# Tracing side-chain replacements in a minibinder against ChrR

The target was the anti-sigma factor ChrR from Conexibacter, a member of the cupin superfamily.

Target sequence: MAKPVVRAHQRDIDELPWRQIAGGSGSFERVIALDEANGSATRFLKLEPGASLPAERLDRWEETYVLEGAFERDGVAYRAGSYICQRPGEARAATASADGALVFQLRDFNDVLDKESVAWTAEALEALPWERIPYRDDDFEQKVLSQGPSGSLTALGRIEAGARTTEPDLHDFDEEVLIFDGACSSHRGVYRAGTYTCMPAGAEDGPFVFDERLTCLEIKNYS

Starting binder sequence: MEEILEALEQIKEAVKEFKEAVKNFAKNLGENPIESLKKFQLYTHHFIYYVKKKLRRIIRLLKQ

Here is the predicted structure of the unmutated complex.
């Protein structure tokens, strides 16, 4: 079982309800993808000023990207542009957000995922290298945030305007993408900043034309 | 047919490039072994994905 195929534009996401997170204060979620069989989910997390979430021993993988604002864990500030990947069994420290935050987050039950546990503050993440992706006809670049020996990967992606892919994308892994800036298009329409897509293993998407320079977050997880 | 031959040539070139990547990995292993292994694992993943994509293209063309 897997998360569903999702193609959600910003306006679709804006219509989802914010629901209060149990056990937290001033904390809300929008679930954008849900595996109804096992409860794996992708969500946006809104922390109001003064919000908190309790410490938790994780029973699933948690990947967190900070979109706006900041939160603090264990005395470390994670502002917009920070990324954290934690595996099942890890203790996640209590979270506090003095000024509020908007967060994109995966919480996945996945027994085979093998990515590195990492915590990149915005400053540390900015210093990670951009590198061209090999074996492509275009100049797609990625900044690797976490990877595993199996080929599972979370990375920032970027591509210059004028690029295009020539074949539909079809993967053996689950792929989730959040577009930060720019746009691309396929026969299904135009995907702009704020669009989220989920393509579980075996789902086909594209090919794409990149009329604008685009940056995104890509999560490619074997499950 | 012309498109099938092109895809096969692309696979041949990718294999040639991958052979060079293996040689470079072996050569550089003594300097930064953990970093070299991570880069090679990712490079290998991209190679495998590329070849799979070209093979799917060939199958589609054969079914036309």
């Amino acid at each position: 079982m897997a998360k569903p195929v999702v193609r959600a534009h910003q306006r679709d996401i804006d219509e989802l309800p914010w629901r209060q997170i149990a056990g937290g204060s001033g904390s809300f979620e929008r679930v954008i993808a849900l595996d109804e069989a096992n409860g794996s989910a992708t969500r946006f997390l809104k922390l109001e000023p003064g919000a908190s979430l309790p410490a938790e021993r994780l029973d699933r993988w948690e990947e967190t990207y900070v979109l706006e604002g900041a939160f603090e864990r264990d005395g470390v500030a994670y502002r917009a542009g920070s990324y954290i990947c934690q595996r099942p069994g890890e203790a996640r420290a209590a979270t506090a957000s003095a000024d509020g935050a908007l967060v994109f987050q995966l919480r996945d039950f996945n027994d085979v995922l093998d990515k590195e546990s990492v915590a990149w503050t915005a400053e540390a993440l900015e210093a990670l290298p951009w590198e061209r992706i090999p074996y492509r006809d275009d100049d797609f670049e990625q900044k690797v945030l976490s990877q595993g020996p199996s080929g599972s990967l979370t990375a920032l992606g970027r591509i210059e305007a004028g690029a295009r892919t020539t074949e539909p994308d079809l993967h053996d892994f689950d792929e989730e993408v959040l577009i930060f800036d720019g746009a691309c298009s396929s026969h299904r329409g135009v995907y702009r900043a704020g669009t989220y897509t989920c393509m579980p293993a075996g789902a086909e998407d594209g090919p794409f034309v990149f009329d604008e320079r685009l940056t995104c977050l890509e999560i490619k997880n074997y499950s | 047919m012309e498109e099938i031959l092109e895809a096969l040539e692309q696979i041949k070139e990718a294999v040639k490039e991958f052979k060079e990547a293996v040689k470079n990995f072996a050569k550089n292993l003594g300097e930064n072994p953990i970093e070299s292994l991570k880069k090679f694992q990712l490079y290998t993943h991209h190679f495998i994905y590329y070849v799979k994509k070209k093979l799917r293209r060939i199958i589609r063309l054969l079914k036309q």

All structures here were modeled, so every effect on binding is a prediction rather than a measurement.

## 1. K38E and Y43F

The variant carrying K38E and Y43F underperformed the starting design in silico by a wide margin. On the binder's second helix, Lys38 had formed a salt bridge with target Glu116 and a backbone hydrogen bond to Gln147. Binder Tyr43 had rested against target Pro134 and Tyr135, hydrogen-bonding to the latter. The variant had no reliable docked arrangement. Placing one carboxylate near another plausibly hurt, though removing the tyrosine hydroxyl could also have contributed. The starting sequence remained the working design.

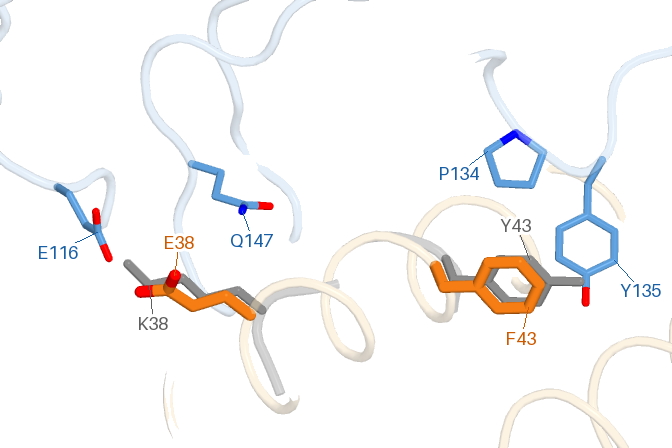
Y43F and K38E beside target Glu116, Pro134, Tyr135 and Gln147, with old side chains gray, new ones orange and target residues blue. In every panel, a dashed line is a polar contact in that particular model; some don't hold up in repeat predictions, and the text doesn't count them.

## 2. Y49H and R57H

With Y49H and R57H, the binder underperformed in silico. Position 49 shifted its packing from target His171 to Phe173. Binder His57 still touched target Glu167 but, being shorter than arginine and mostly uncharged, lost the salt bridge. Binder Lys54 paired with that glutamate instead, which evidently did not make up for the combined changes. Neither replacement was kept.

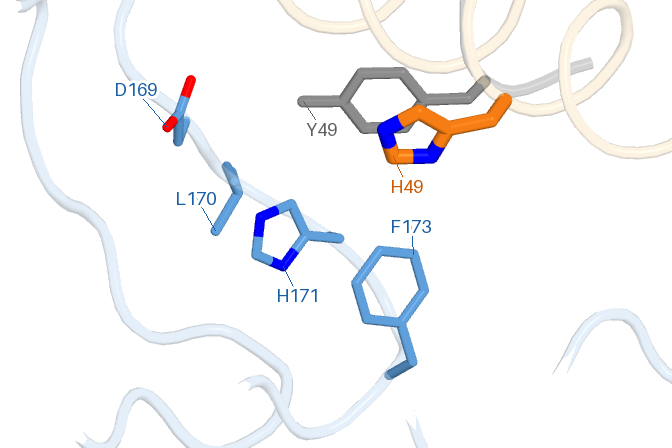
Y49H near target Asp169, Leu170, His171 and Phe173.

## 3. A14W and I34T

Introducing A14W and I34T gave a variant that outperformed the working design in silico. On the binder's first helix, Ala14 had touched only target Tyr135, whereas tryptophan's broad ring also reached Arg136. Position 34 made no lasting target contact either way. The neighbors rearranged: binder Phe18 traded its backbone hydrogen bond to Tyr135 for packing, His46 gained contact with that tyrosine, and Tyr43 lost it. Greater coverage of this target loop was a likely benefit, although A14W was not tested alone. Both replacements entered the working design.

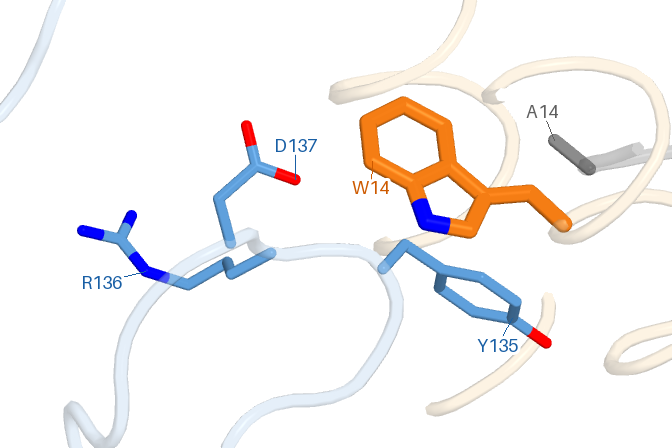
A14W beside target Tyr135, Arg136 and Asp137.

## 4. Q41R, L42I and F47H

Together, Q41R, L42I and F47H underperformed badly in silico. Binder Gln41, Leu42 and Phe47 had lain against target Pro149, Leu153 and Tyr135, respectively. The variant could not be placed on the target with confidence. It added a charge, a branch near the helix backbone and a more polar ring all at once, and any of these might have disturbed the fit. All were discarded.

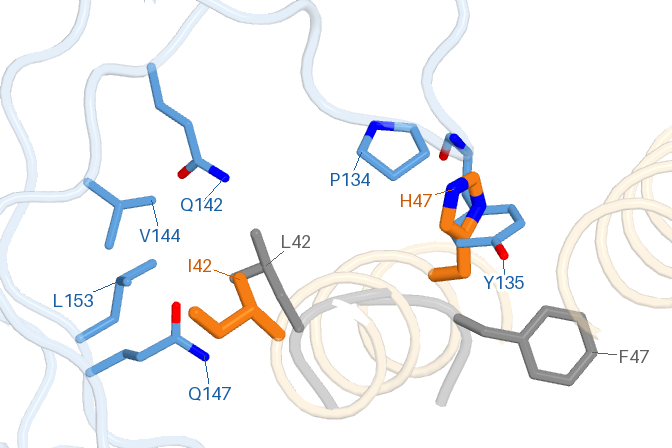
L42I and F47H, laid onto the earlier design's pose, near target Tyr135, Gln142, Val144, Gln147 and Leu153.

## 5. K38H and F47M

The pair K38H and F47M also fell far short, underperforming in silico. No dependable complex emerged. Histidine lacks the reach and steady charge with which binder Lys38 had engaged target Glu116, while methionine lacks the flat ring that Phe47 had offered target Tyr135. Either loss could have been responsible, and the working design was unchanged.

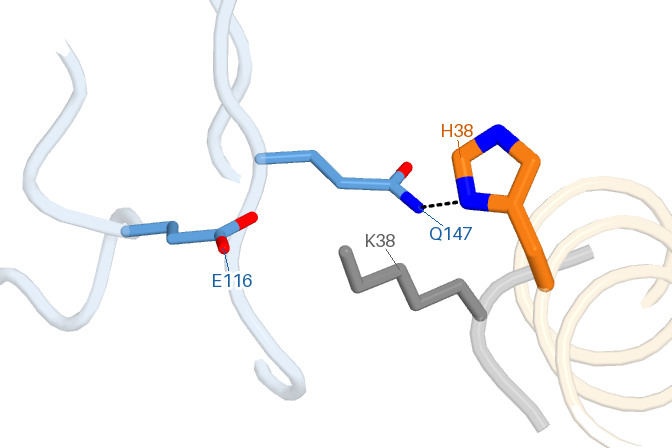
K38H near target Glu116 and Gln147.

## 6. Q41N and K53S

A variant with Q41N and K53S matched the working design in silico, more or less. Binder Asn41 kept the packing against target Pro149 and added hydrogen bonds to the backbone of Gly148 and Pro149. Short Ser53 gave up lysine's contact with target Glu167 and its salt bridge to Asp169. Elsewhere, binder Glu17 paired with target Arg132, and Lys38 lost its bond to Gln147. Gains and losses may have canceled, and neither replacement was adopted.

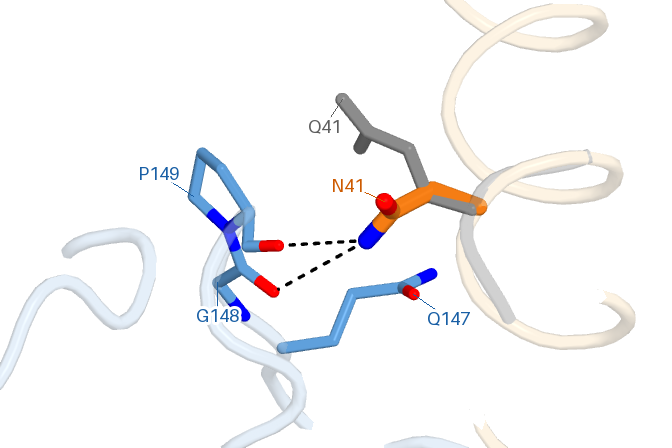
Q41N beside target Gln147, Gly148 and Pro149.

## 7. Y43H and H46Y

Y43H combined with H46Y outperformed the working design in silico. Binder Tyr43 had been touching only target Pro134, but the smaller histidine also packed against Tyr135 and hydrogen-bonded to it. Binder Tyr46 preserved histidine's contacts with target Ile133, Pro134 and Tyr135 and its hydrogen bond to Gln142, while adding packing against that glutamine. Exchanging the ring sizes seemed to suit the loop, despite losses that included the salt bridge from binder Lys52 to target Asp172. The pair was carried forward, with the credit shared.

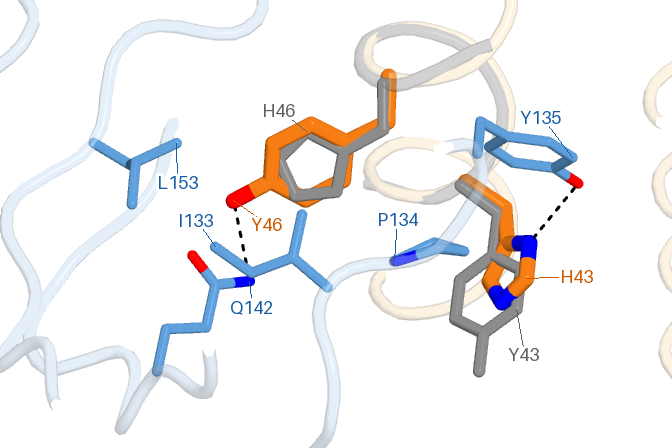
H46Y and Y43H beside target Ile133, Pro134, Tyr135, Gln142 and Leu153.

## 8. E20Q, E31K and R57L

With E20Q, E31K and R57L, in silico performance stayed about level. Binder positions 20 and 31 had no persistent target contact before or after. Leu57 still leaned on target Glu167 but could not form arginine's salt bridge, suggesting that this charge pair was dispensable, at least in this combination. The working design stayed as it was.

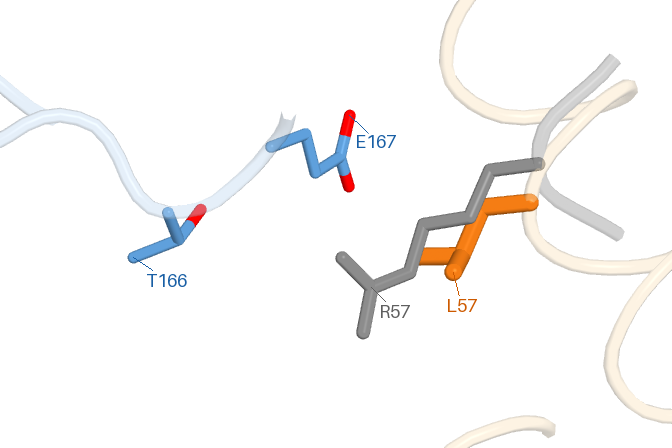
R57L near target Thr166 and Glu167.

## 9. H43W and Y50V

The replacements H43W and Y50V made the binder underperform in silico. Bulky Trp43 kept contact with target Pro134 and had a backbone hydrogen bond to Tyr135, but no longer packed against that tyrosine. Binder Val50 still touched Tyr135, yet lost the packing and hydrogen bond that Tyr50 had made with target Arg136. New hydrogen bonds from binder Trp14, Glu17 and His45 to the target backbone apparently could not offset the poorer side-chain fit. The variant was dropped.

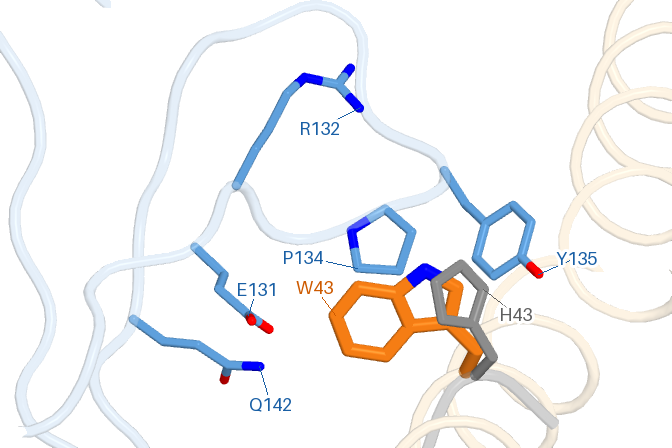
H43W near target Arg132, Pro134, Tyr135 and Gln142.

## 10. E17L, Y50R and K54R

When E17L, Y50R and K54R were combined, the result underperformed severely in silico. Binder Glu17 had touched target Tyr135, Tyr50 had engaged both Tyr135 and Arg136, and Lys54 had lacked a regular partner. The variant's docking was too uncertain to reveal new contacts. Arginine at position 50 might have been repelled by target Arg136, though the other replacements could not be excluded as causes. None was retained.

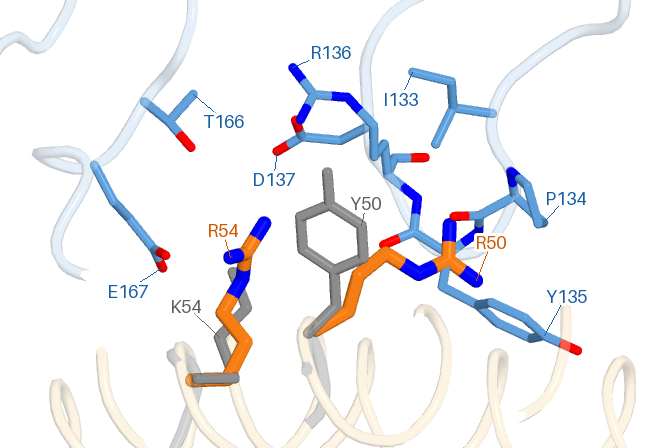
Y50R and K54R, laid onto the earlier design's pose, near target Tyr135, Arg136, Asp137 and Glu167.

## 11. F18T, F47V and K52R

The variant with F18T, F47V and K52R strongly underperformed in silico. Binder Phe18 and Phe47 had both packed against target Tyr135. Thr18 made a hydrogen bond to it instead, and Val47 still touched it with a much smaller side chain. Position 52 had no stable target contact as lysine or arginine. Removing both rings probably left the tyrosine less well enclosed, and their β-branched substitutes may have weakened the helices. The working design kept its phenylalanines and Lys52.

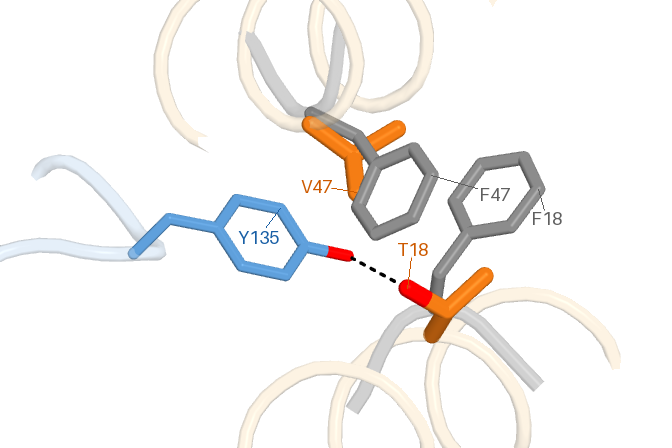
F18T and F47V around target Tyr135.

## 12. H45S, Y46V and K52Y

H45S, Y46V and K52Y produced a variant that underperformed heavily in silico. Binder Ser45 exchanged histidine's packing on target Gly151 for contact with Ser150 and a hydrogen bond to the Pro149 backbone. Val46 retained only target Tyr135, giving up Ile133, Pro134 and Gln142, while Tyr52 merely grazed Asp172. Binder Lys38 also lost its links to target Glu116 and Gln147. Shrinking the well-connected residue 46 may have loosened the whole helix's seating. These replacements were set aside.

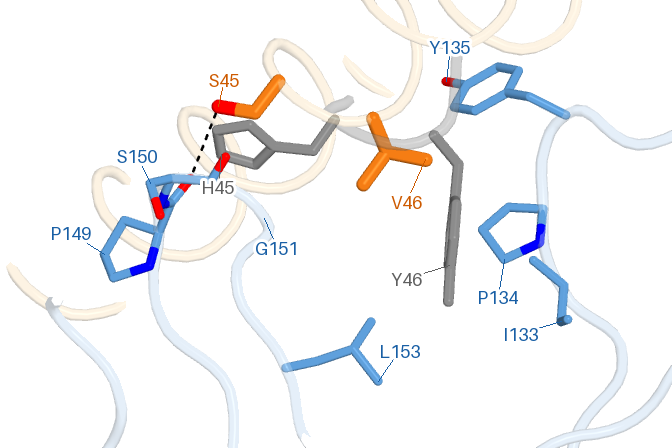
Y46V and H45S near target Ile133, Pro134, Tyr135, Pro149, Ser150 and Gly151.

## 13. A21L and K54E

Carrying A21L and K54E, the binder underperformed in silico by a large margin. The direct contacts explained little: position 21 only brushed target Tyr135 either way, and position 54 had no consistent partner. However, binder His43 lost its hydrogen bond to Tyr135, and Arg57 lost its salt bridge to target Glu167. Crowding by leucine or an added negative charge near acidic target loops were possible causes. Neither replacement was kept.

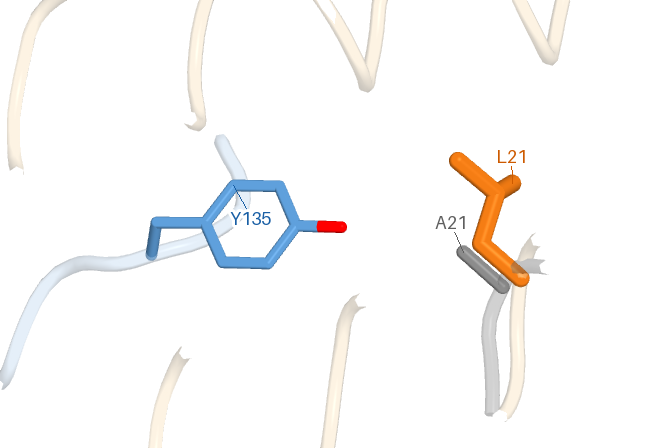
A21L near target Tyr135.

## 14. L42H and H43F

The combination of L42H and H43F greatly underperformed the working design in silico. Binder Leu42 had sat lightly against target Gln142, Val144, Gln147 and Leu153. Histidine hydrogen-bonded to the glutamines but lost the nonpolar contacts, and binder Lys38 lost its bond to Gln147. Phe43 still packed against target Pro134 and Tyr135, with a backbone hydrogen bond to the latter, but its ring could not hydrogen-bond as histidine's could. Polarity may have been misplaced at both positions, and the variant was discarded.

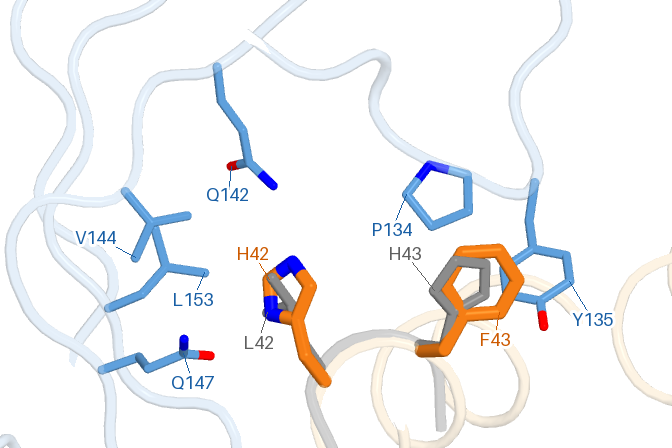
L42H and H43F near target Pro134, Tyr135, Gln142, Val144, Gln147 and Leu153.

## 15. A21F and F47N

A21F paired with F47N underperformed in silico. Despite its size, binder Phe21 made no more than alanine's glancing contact with target Tyr135. Asn47 still touched that tyrosine, but with a small polar amide in place of an aromatic face. The list of partners was unchanged, so poorer packing was only a possible explanation. The working design was retained.

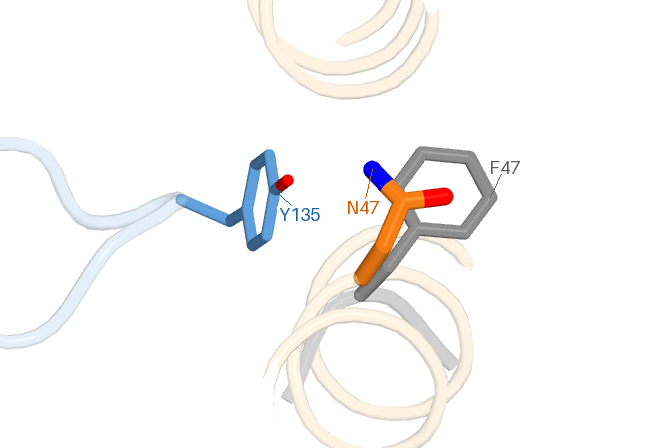
F47N beside target Tyr135.

## 16. L29I, Y49L and V51T

The variant bearing L29I, Y49L and V51T outperformed the working design in silico. Binder Tyr49 had touched target His171 and Phe173, while leucine packed against Phe173 alone. Positions 29 and 51 made no sustained target contact before or after. Leucine favors helices and may have suited the nonpolar phenylalanine, but the contacts did not clearly explain the gain, and changes within the binder could have contributed. All three replacements joined the working design.

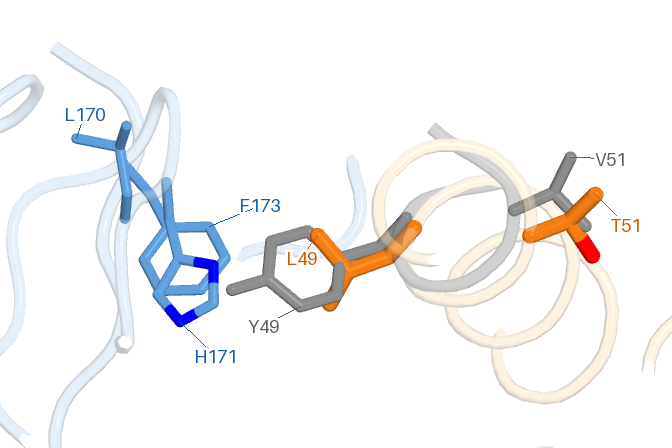
Y49L and V51T near target Leu170, His171 and Phe173.

## 17. W14M, K53V and R57Y

With W14M, K53V and R57Y, the design underperformed in silico. Binder Met14 kept target Tyr135 but lost Arg136. Val53 scarcely reached target Glu167 and gave up lysine's salt bridge to Asp169 and hydrogen bond to the Pro168 backbone. Tyr57 touched Glu167 without a salt bridge. Because earlier variants had tolerated losing either positive charge separately, the decline may have reflected losing both together, removing the tryptophan, or a mixture of these. None of the replacements was adopted.

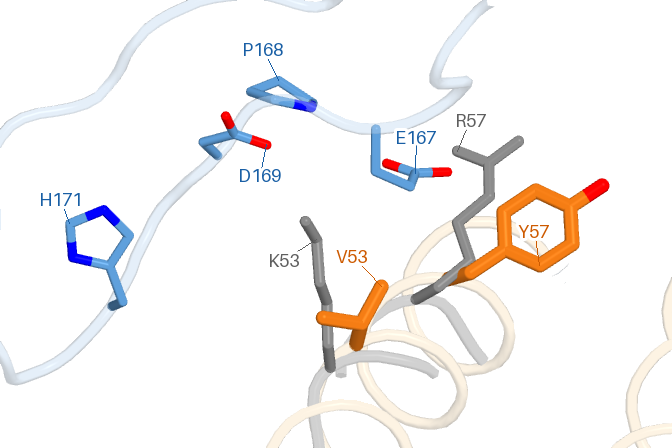
K53V and R57Y near target Glu167, Pro168, Asp169 and His171.

## What the predictions favored against ChrR

The best design was variant 16, carrying A14W, L29I, I34T, Y43H, H46Y, Y49L and V51T. It far outperformed the starting design in silico, and its interface was modeled with confidence.

Final binder sequence: MEEILEALEQIKEWVKEFKEAVKNFAKNIGENPTESLKKFQLHTHYFILYTKKKLRRIIRLLKQ

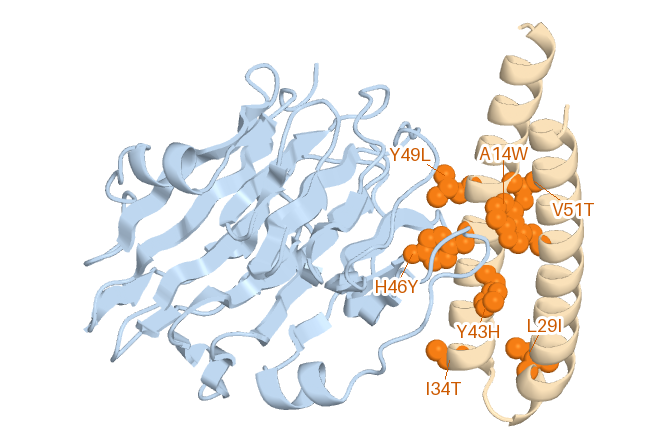
The final complex, with the target pale blue, the binder pale orange and side chains that differ from the start shown as orange spheres.

Above all, the predictions favored surrounding target Tyr135 and its loop with rings. Binder Trp14 and Tyr50 spanned Tyr135 and Arg136, Phe18 and Phe47 supplied nonpolar faces, His43 added a compact hydrogen-bonding ring, and Tyr46 extended to target Gln142. Nonpolar leucines were favored at binder position 42, near target Val144 and Leu153, and at position 49, against Phe173.

Long, positively charged side chains suited the acidic surroundings. Binder Lys38 paired with target Glu116, Lys53 with Asp169, Lys54 with Asp137, and Arg57 and Arg60 with Glu167. Every variant replacing Lys38 fared far worse, whereas positions 53 and 57 were more forgiving.

Since replacements were always tested in groups, the cautions for individual positions remain inferences. The predictions disfavored shrinking the aromatic residues around target Tyr135 at binder positions 14, 18, 46, 47 and 50, replacing His43 with phenylalanine or tryptophan, enlarging Ala21, and putting negative charge at 38 or 54. New hydrogen bonds generally did not rescue variants that gave up packing around that tyrosine.